# Editing a nanobody against a Moraxella MoaD/ThiS family protein

The target, a MoaD/ThiS family protein from Moraxella: MPSTKTLEILYFASLAEQAGKDAETIRFDGDTLTELYQYLHNQYGFNLATNKLAVAINHEITHWQSTIHDGDTVAFVPPCGRRLNQWQIYIKAHPPLH

The starting nanobody, numbered sequentially: EVQLVESGGGLVQAGGSLRLSCAASGFTFSDYNTYWYRQAPGKEREWVAAILSWGLTFYADSVKGRFTISRDNSKNTVYLQMNSLKPEDTAVYYCNVLDLSGSGPLYNYWGQGTQVTVSS

Computed backbone of the complex, before any changes:
Amino acid sequence: MPSTKTLEILYFASLAEQAGKDAETIRFDGDTLTELYQYLHNQYGFNLATNKLAVAINHEITHWQSTIHDGDTVAFVPPCGRRLNQWQIYIKAHPPLH
Amino acid sequence: EVQLVESGGGLVQAGGSLRLSCAASGFTFSDYNTYWYRQAPGKEREWVAAILSWGLTFYADSVKGRFTISRDNSKNTVYLQMNSLKPEDTAVYYCNVLDLSGSGPLYNYWGQGTQVTVSS
């Protein structure tokens, strides 16, 4: 049975440019990060090579097998050169909540 | 064809160390984020560590400070150095890469696993 969740989505680098926003709150019925990414990809037409895309839940890098829960903050973290990327800078200001 | 082969598991006493290897064929590790998982009998598969394609590393809380993930691009191999091993680290360890290629279907690539047994 699908359960509807309220999620905060964070976009960085090219994904933020393509979404036209740095963040949004959405209602989402799926349970997996891959379903969520496909939904957002279809909405915004992301064109990033996805084999290098990392994912974070609640400000901590995690794995694509993770289950999402109501109230989660989800970030999709594209590669961004050799230095700290925008997500790493963001996390220094917003450390993980556990 | 994409293949991942884990090796380096074995029996070790608590407090000991092991180094696991994950060798890849059919793709280049530096193009992917690579993950280590483990699964103990009767438990769900648990994430352990990640190395991103651009080199950043991340760890589950249960292994921080004891385990180190690394990659040798010249050998197309990812490693998991496990120090200060505990009986609760006993599990089959798997390496994994995820291919989200374009807008197409998701591919999960897993190795066969390598057994780690930590005796007290």

None of these binders has been made or tested, and every structure and binding effect is a prediction.

## CDR3 and the target's Trp64

Q: What is the expected binding outcome of L98R in CDR3?

A: Probably much weaker binding. The binder's Leu98 rests against target Trp64, whereas the arginine mutant has no reliable pose. A charged side chain may be hard to accommodate in this nonpolar contact. The starting design remains the reference.

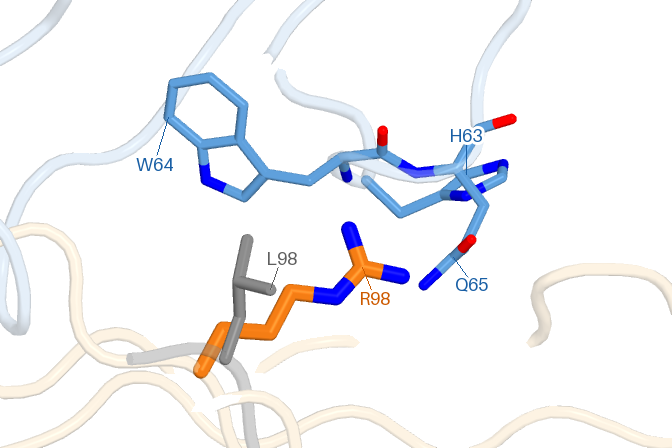
L98R, overlaid on the earlier pose, near target His63, Trp64 and Gln65, with the old side chain gray, the new one orange and target residues blue. Throughout, dashed lines are the polar contacts of just the one model drawn; the discussion ignores those that don't recur across predictions.

Q: Is predicted binding impaired by L98F, S101T and G102N together?

A: Not at all; it is greatly enhanced, and this mutant becomes the reference. Phe98 keeps the contact with target Trp64 and also reaches Thr34 and Gln65. Thr101 lies against target Ala49, where Ser101 made a backbone hydrogen bond to target Thr50, and the binder's Asp99 gains a hydrogen bond to Thr50. Gly102 only grazed the target, and Asn102 has no consistent contact here. The larger ring plausibly helps, but no single edit can take the credit.

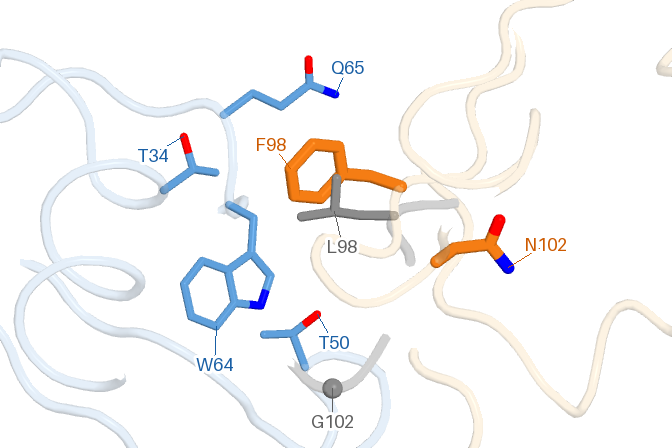
L98F and G102N with target Thr34, Thr50, Trp64 and Gln65.

## CDR2 and the end of CDR3

Q: In the model, does L52R in CDR2 tighten or loosen the complex?

A: It loosens it greatly. The binder's Leu52 sits on target Ala54, and with arginine no dependable pose emerges. That small nonpolar surface probably offers little to a long, charged side chain.

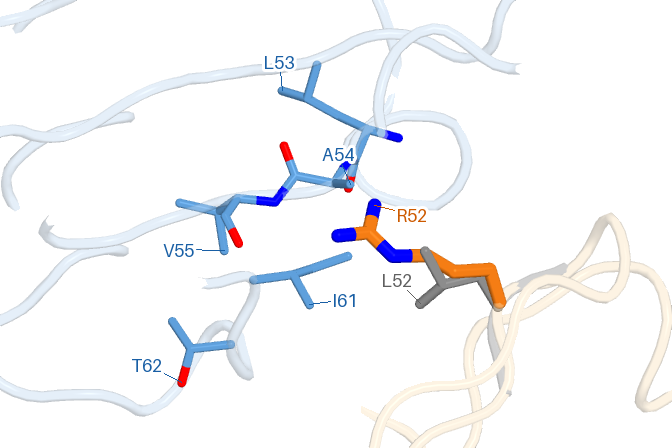
L52R, overlaid on the earlier pose, near target Leu53, Ala54, Val55, Ile61 and Thr62.

Q: Is the N108D mutant predicted to bind less well than the reference?

A: Yes, far less well. Asn108, late in CDR3, hydrogen-bonds to target Gln65, while the aspartate mutant cannot be placed with confidence. Aspartate has a similar shape but adds a charge and cannot donate a hydrogen bond, and either difference could matter.

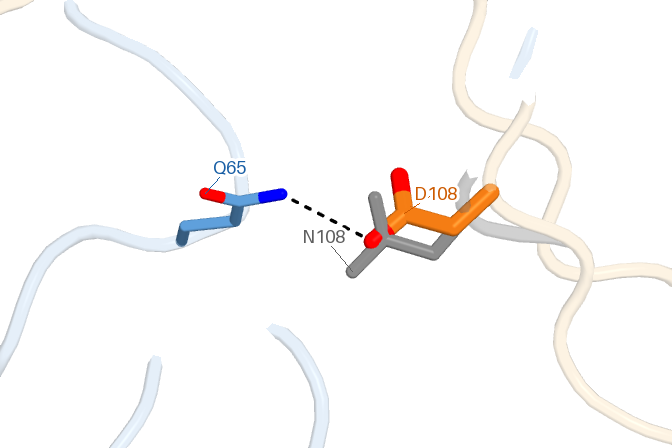
N108D beside target Gln65.

Q: What is F58S in CDR2 expected to do to binding?

A: Probably improve it, so F58S is carried forward. Phe58 simply leans on target Ile61; Ser58 keeps that contact and adds a hydrogen bond to the Ile61 backbone. The binder's Leu52 and Leu56 now reach Ile61 too, suggesting that the smaller residue lets the loop settle closer.

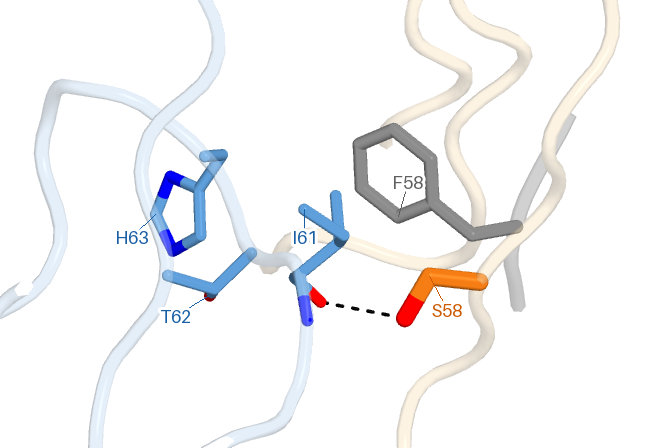
F58S with target Ile61, Thr62 and His63.

Q: Does L56V in CDR2 impair predicted binding?

A: No, it is roughly preserved. The binder's Leu56 touches target Ile61, while the shorter valine only brushes target Gln88. That contact seems dispensable, but with nothing gained the reference keeps leucine.

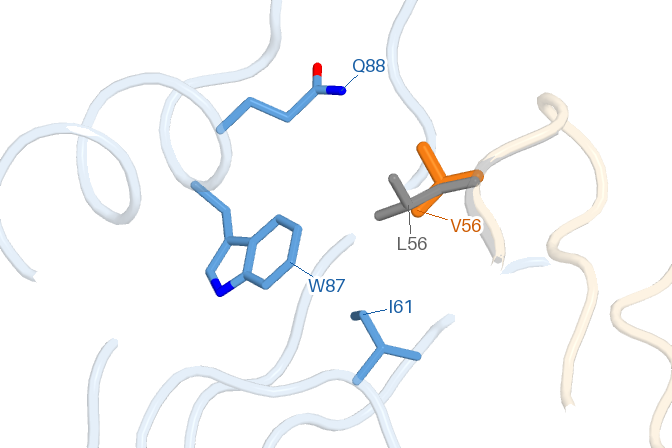
L56V with target Ile61, Trp87 and Gln88.

## Around the target's Thr50 and Asn51

Q: Does Y32S in CDR1 tighten or loosen the modelled complex?

A: It loosens it greatly. The binder's Tyr32 lies against target Asn51, where serine makes no lasting contact. Neighboring Asn33 also loses its hold on target Asn51, Lys52 and Leu53, although the binder's Ser53 and Trp54 find new contacts along that stretch. The ring may help position the whole loop.

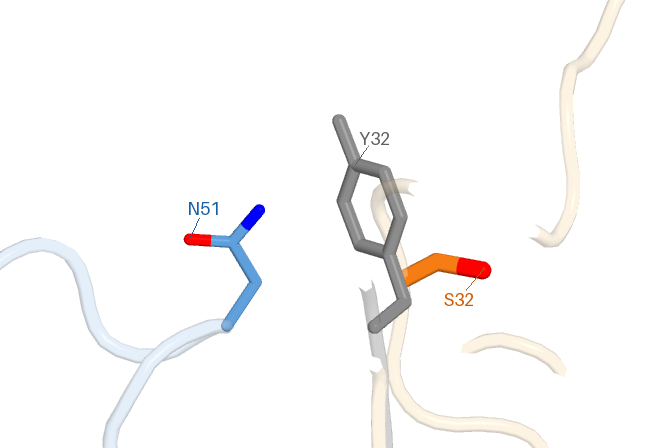
Y32S beside target Asn51.

Q: Is a mutant combining L52S and S58G in CDR2 with D99P in CDR3 predicted to bind less well?

A: Yes, less well. Ser52 gives up leucine's packing on target Ala54 and Ile61, and Gly58 loses the hydrogen bond to Ile61. Pro99 cannot reproduce aspartate's hydrogen bonds to target Thr50 and the Asn51 backbone. The binder's Trp54 gains contacts while its Ser53 and Thr101 lose some. Any of the three edits could be responsible.

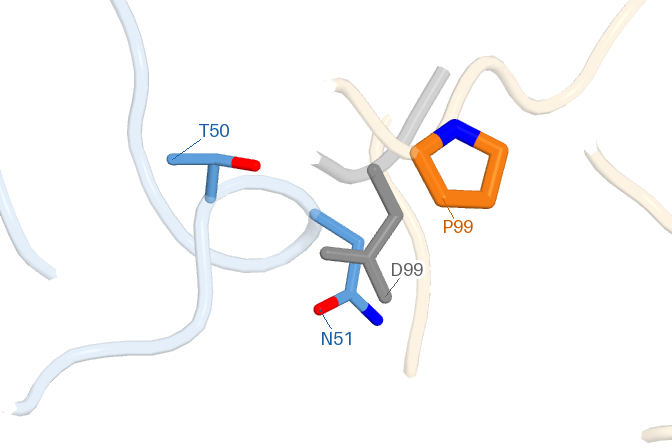
D99P with target Thr50 and Asn51.

Q: What is the expected binding outcome of L100I in CDR3?

A: Probably improved binding, making this mutant the reference. Both side chains nestle among target Thr34, Tyr37, Thr50 and Trp64. Position 100 loses its backbone hydrogen bond to Thr50, and the binder's Asn33 and Thr101 also shed contacts. In exchange, the binder's Asp99 meets target Thr50 more closely and its Asn102 reaches target His41. Isoleucine's branching may shape the loop favorably, though the contacts alone do not explain the gain.

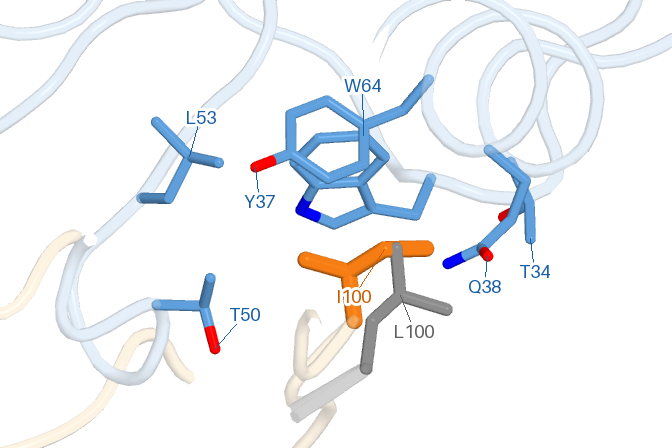
L100I with target Thr34, Tyr37, Gln38, Thr50, Leu53 and Trp64.

## The target's His63 and its helix around Tyr37

Q: Is predicted binding impaired by Y35D in CDR1?

A: Yes, severely. The binder's Tyr35 presses against target His63, which aspartate hardly reaches. The binder's Asn33 and Asp99 lose packing as well, and new hydrogen bonds to target Gln65 and His98 do not compensate. Replacing a ring with a short, charged group probably leaves a gap.

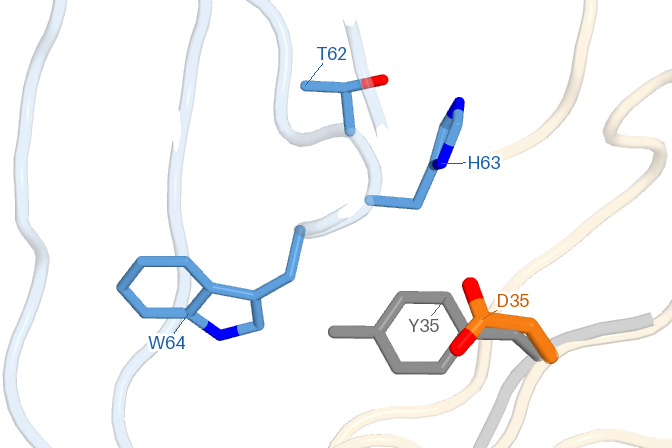
Y35D with target Thr62, His63 and Trp64.

Q: In the model, does I100S tighten or loosen the complex?

A: It loosens it. Of isoleucine's target partners, Thr34, Tyr37, Thr50 and Trp64, serine retains only Trp64. The binder's Thr101 gains contacts with Thr50, but its Asn102 slips away from target His41. This pocket appears to need nonpolar bulk.

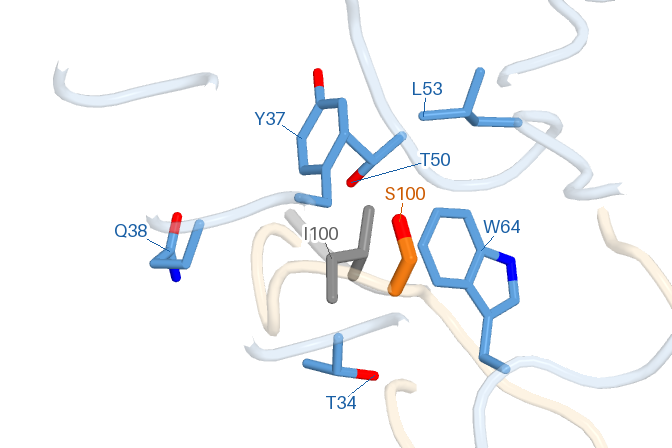
I100S with target Thr34, Tyr37, Gln38, Thr50, Leu53 and Trp64.

Q: Is the N102Y mutant expected to bind less well than the reference?

A: Yes, less well. In the current reference, the binder's Asn102 hydrogen-bonds to target Tyr37 and the backbones of Phe46 and Leu48, while its own backbone bonds to target His41. Tyrosine holds no stable contact, though the binder's Phe98 picks up target Thr34. A compact amide probably fits this polar network where a large ring cannot.

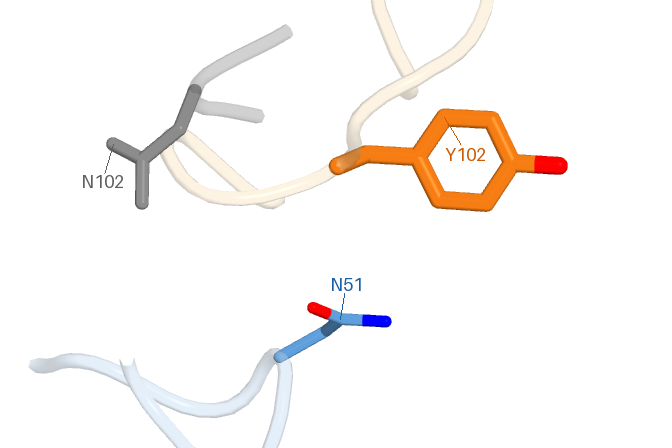
N102Y near target Asn51, with the old binder overlaid on the new pose.

## Across CDR1, CDR2 and CDR3

Q: What is W54Y in CDR2 expected to do to binding?

A: Probably diminish it. The binder's Trp54 covers target Val77, Pro78 and Pro79 and hydrogen-bonds to Gln88. Tyrosine keeps only Pro79, so a single ring seems too small to span this patch.

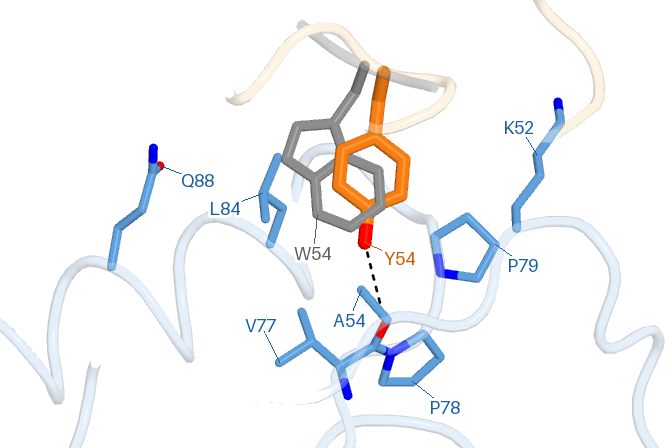
W54Y with target Lys52, Ala54, Val77, Pro78, Pro79, Leu84 and Gln88.

Q: Do Y35H, L56Q and L106I together impair predicted binding?

A: No, it is about the same, and the reference stands. His35 contacts target His63 as tyrosine does, suggesting that another ring can serve. Gln56 only skims target Ile61 and Trp87, whereas Leu56 rests on both and on Gln88. Position 106 in CDR3 scarcely touches the target with either residue. Opposing effects could be cancelling out.

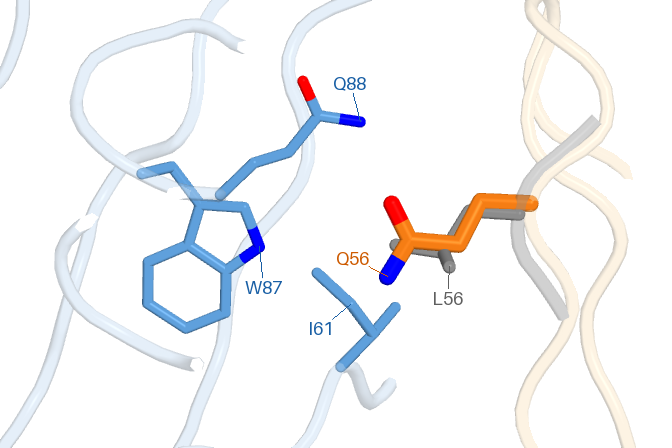
L56Q with target Ile61, Trp87 and Gln88.

Q: Does S53L in CDR2 tighten or loosen the modelled complex?

A: It loosens it. Leucine keeps serine's contact with target Lys52 and adds Pro79. However, the binder's Asp31 and Asp99 lose hydrogen bonds to target Asn51 and Thr50 respectively, and its Asn33 comes off Lys52. The extra bulk may nudge the neighboring loops out of place.

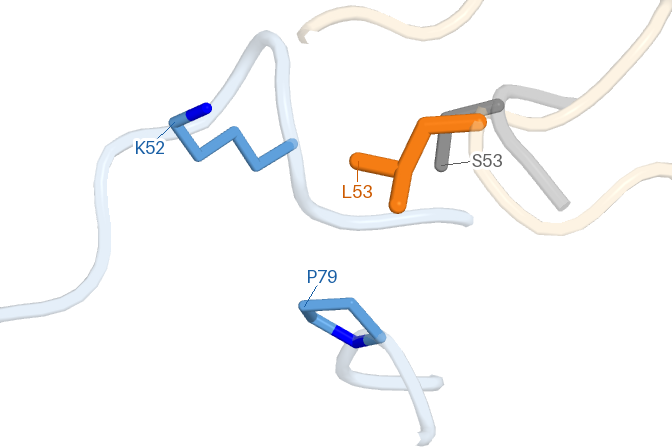
S53L with target Lys52 and Pro79.

Q: Is the Y32V mutant predicted to bind less well than the reference?

A: Yes, less well. Valine, like serine, fails to keep tyrosine's contact with target Asn51. The binder's Asp31, Asn33 and Asp99 also lose contacts along target Thr50 to Lys52. Since both polar and nonpolar replacements falter, tyrosine's size and flat shape probably matter.

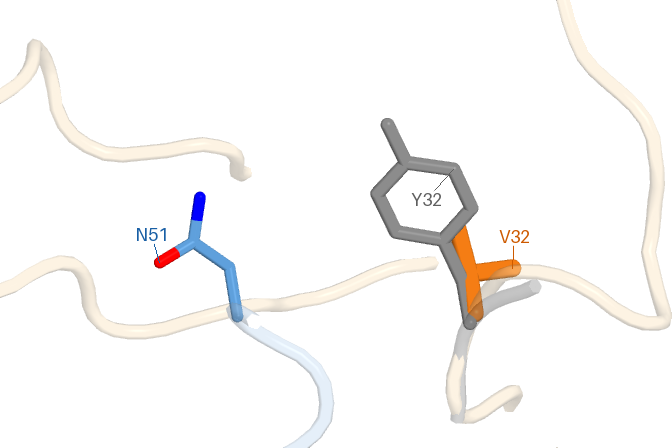
Y32V beside target Asn51.

## What this target wants from a binder

The best design carries L98F, S101T, G102N, F58S and L100I. It is predicted to bind far better than the start, with a confidently modelled interface.

Its sequence: EVQLVESGGGLVQAGGSLRLSCAASGFTFSDYNTYWYRQAPGKEREWVAAILSWGLTSYADSVKGRFTISRDNSKNTVYLQMNSLKPEDTAVYYCNVFDITNSGPLYNYWGQGTQVTVSS

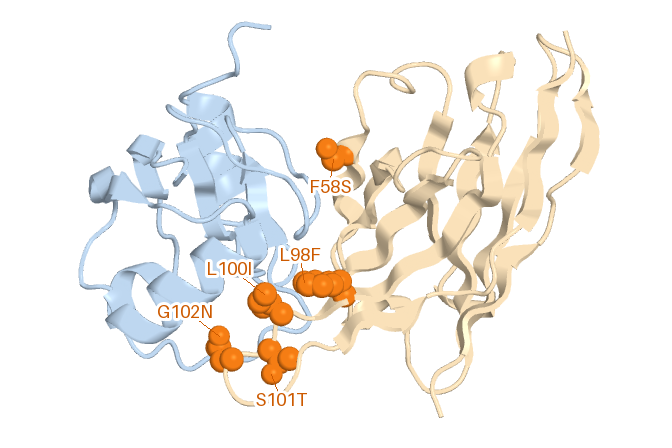
The final complex, with the target pale blue, the binder pale orange and side chains that differ from the start shown as orange spheres.

In CDR3, the predictions favor nonpolar side chains around target Trp64: isoleucine at 100 and phenylalanine at 98, though the latter was only tried alongside other edits. Compact polar residues supply hydrogen bonds, with the binder's Asp99 at target Thr50 and its Asn102 at target Tyr37 and the nearby backbone. Asparagine is also preferred to aspartate at 108.

In CDR1 and CDR2, they favor rings at 32 and 35, against target Asn51 and His63, and tryptophan at 54 over target Val77 to Pro79. Leucine suits 52, while serine suits both 53 and 58, the latter bonding to the backbone of target Ile61. Position 56 appears tolerant.

The predictions argue against arginine at binder positions 52 and 98, aspartate at 35 and 108, smaller side chains at 32, 54 and 100, and added bulk at 53 and 102.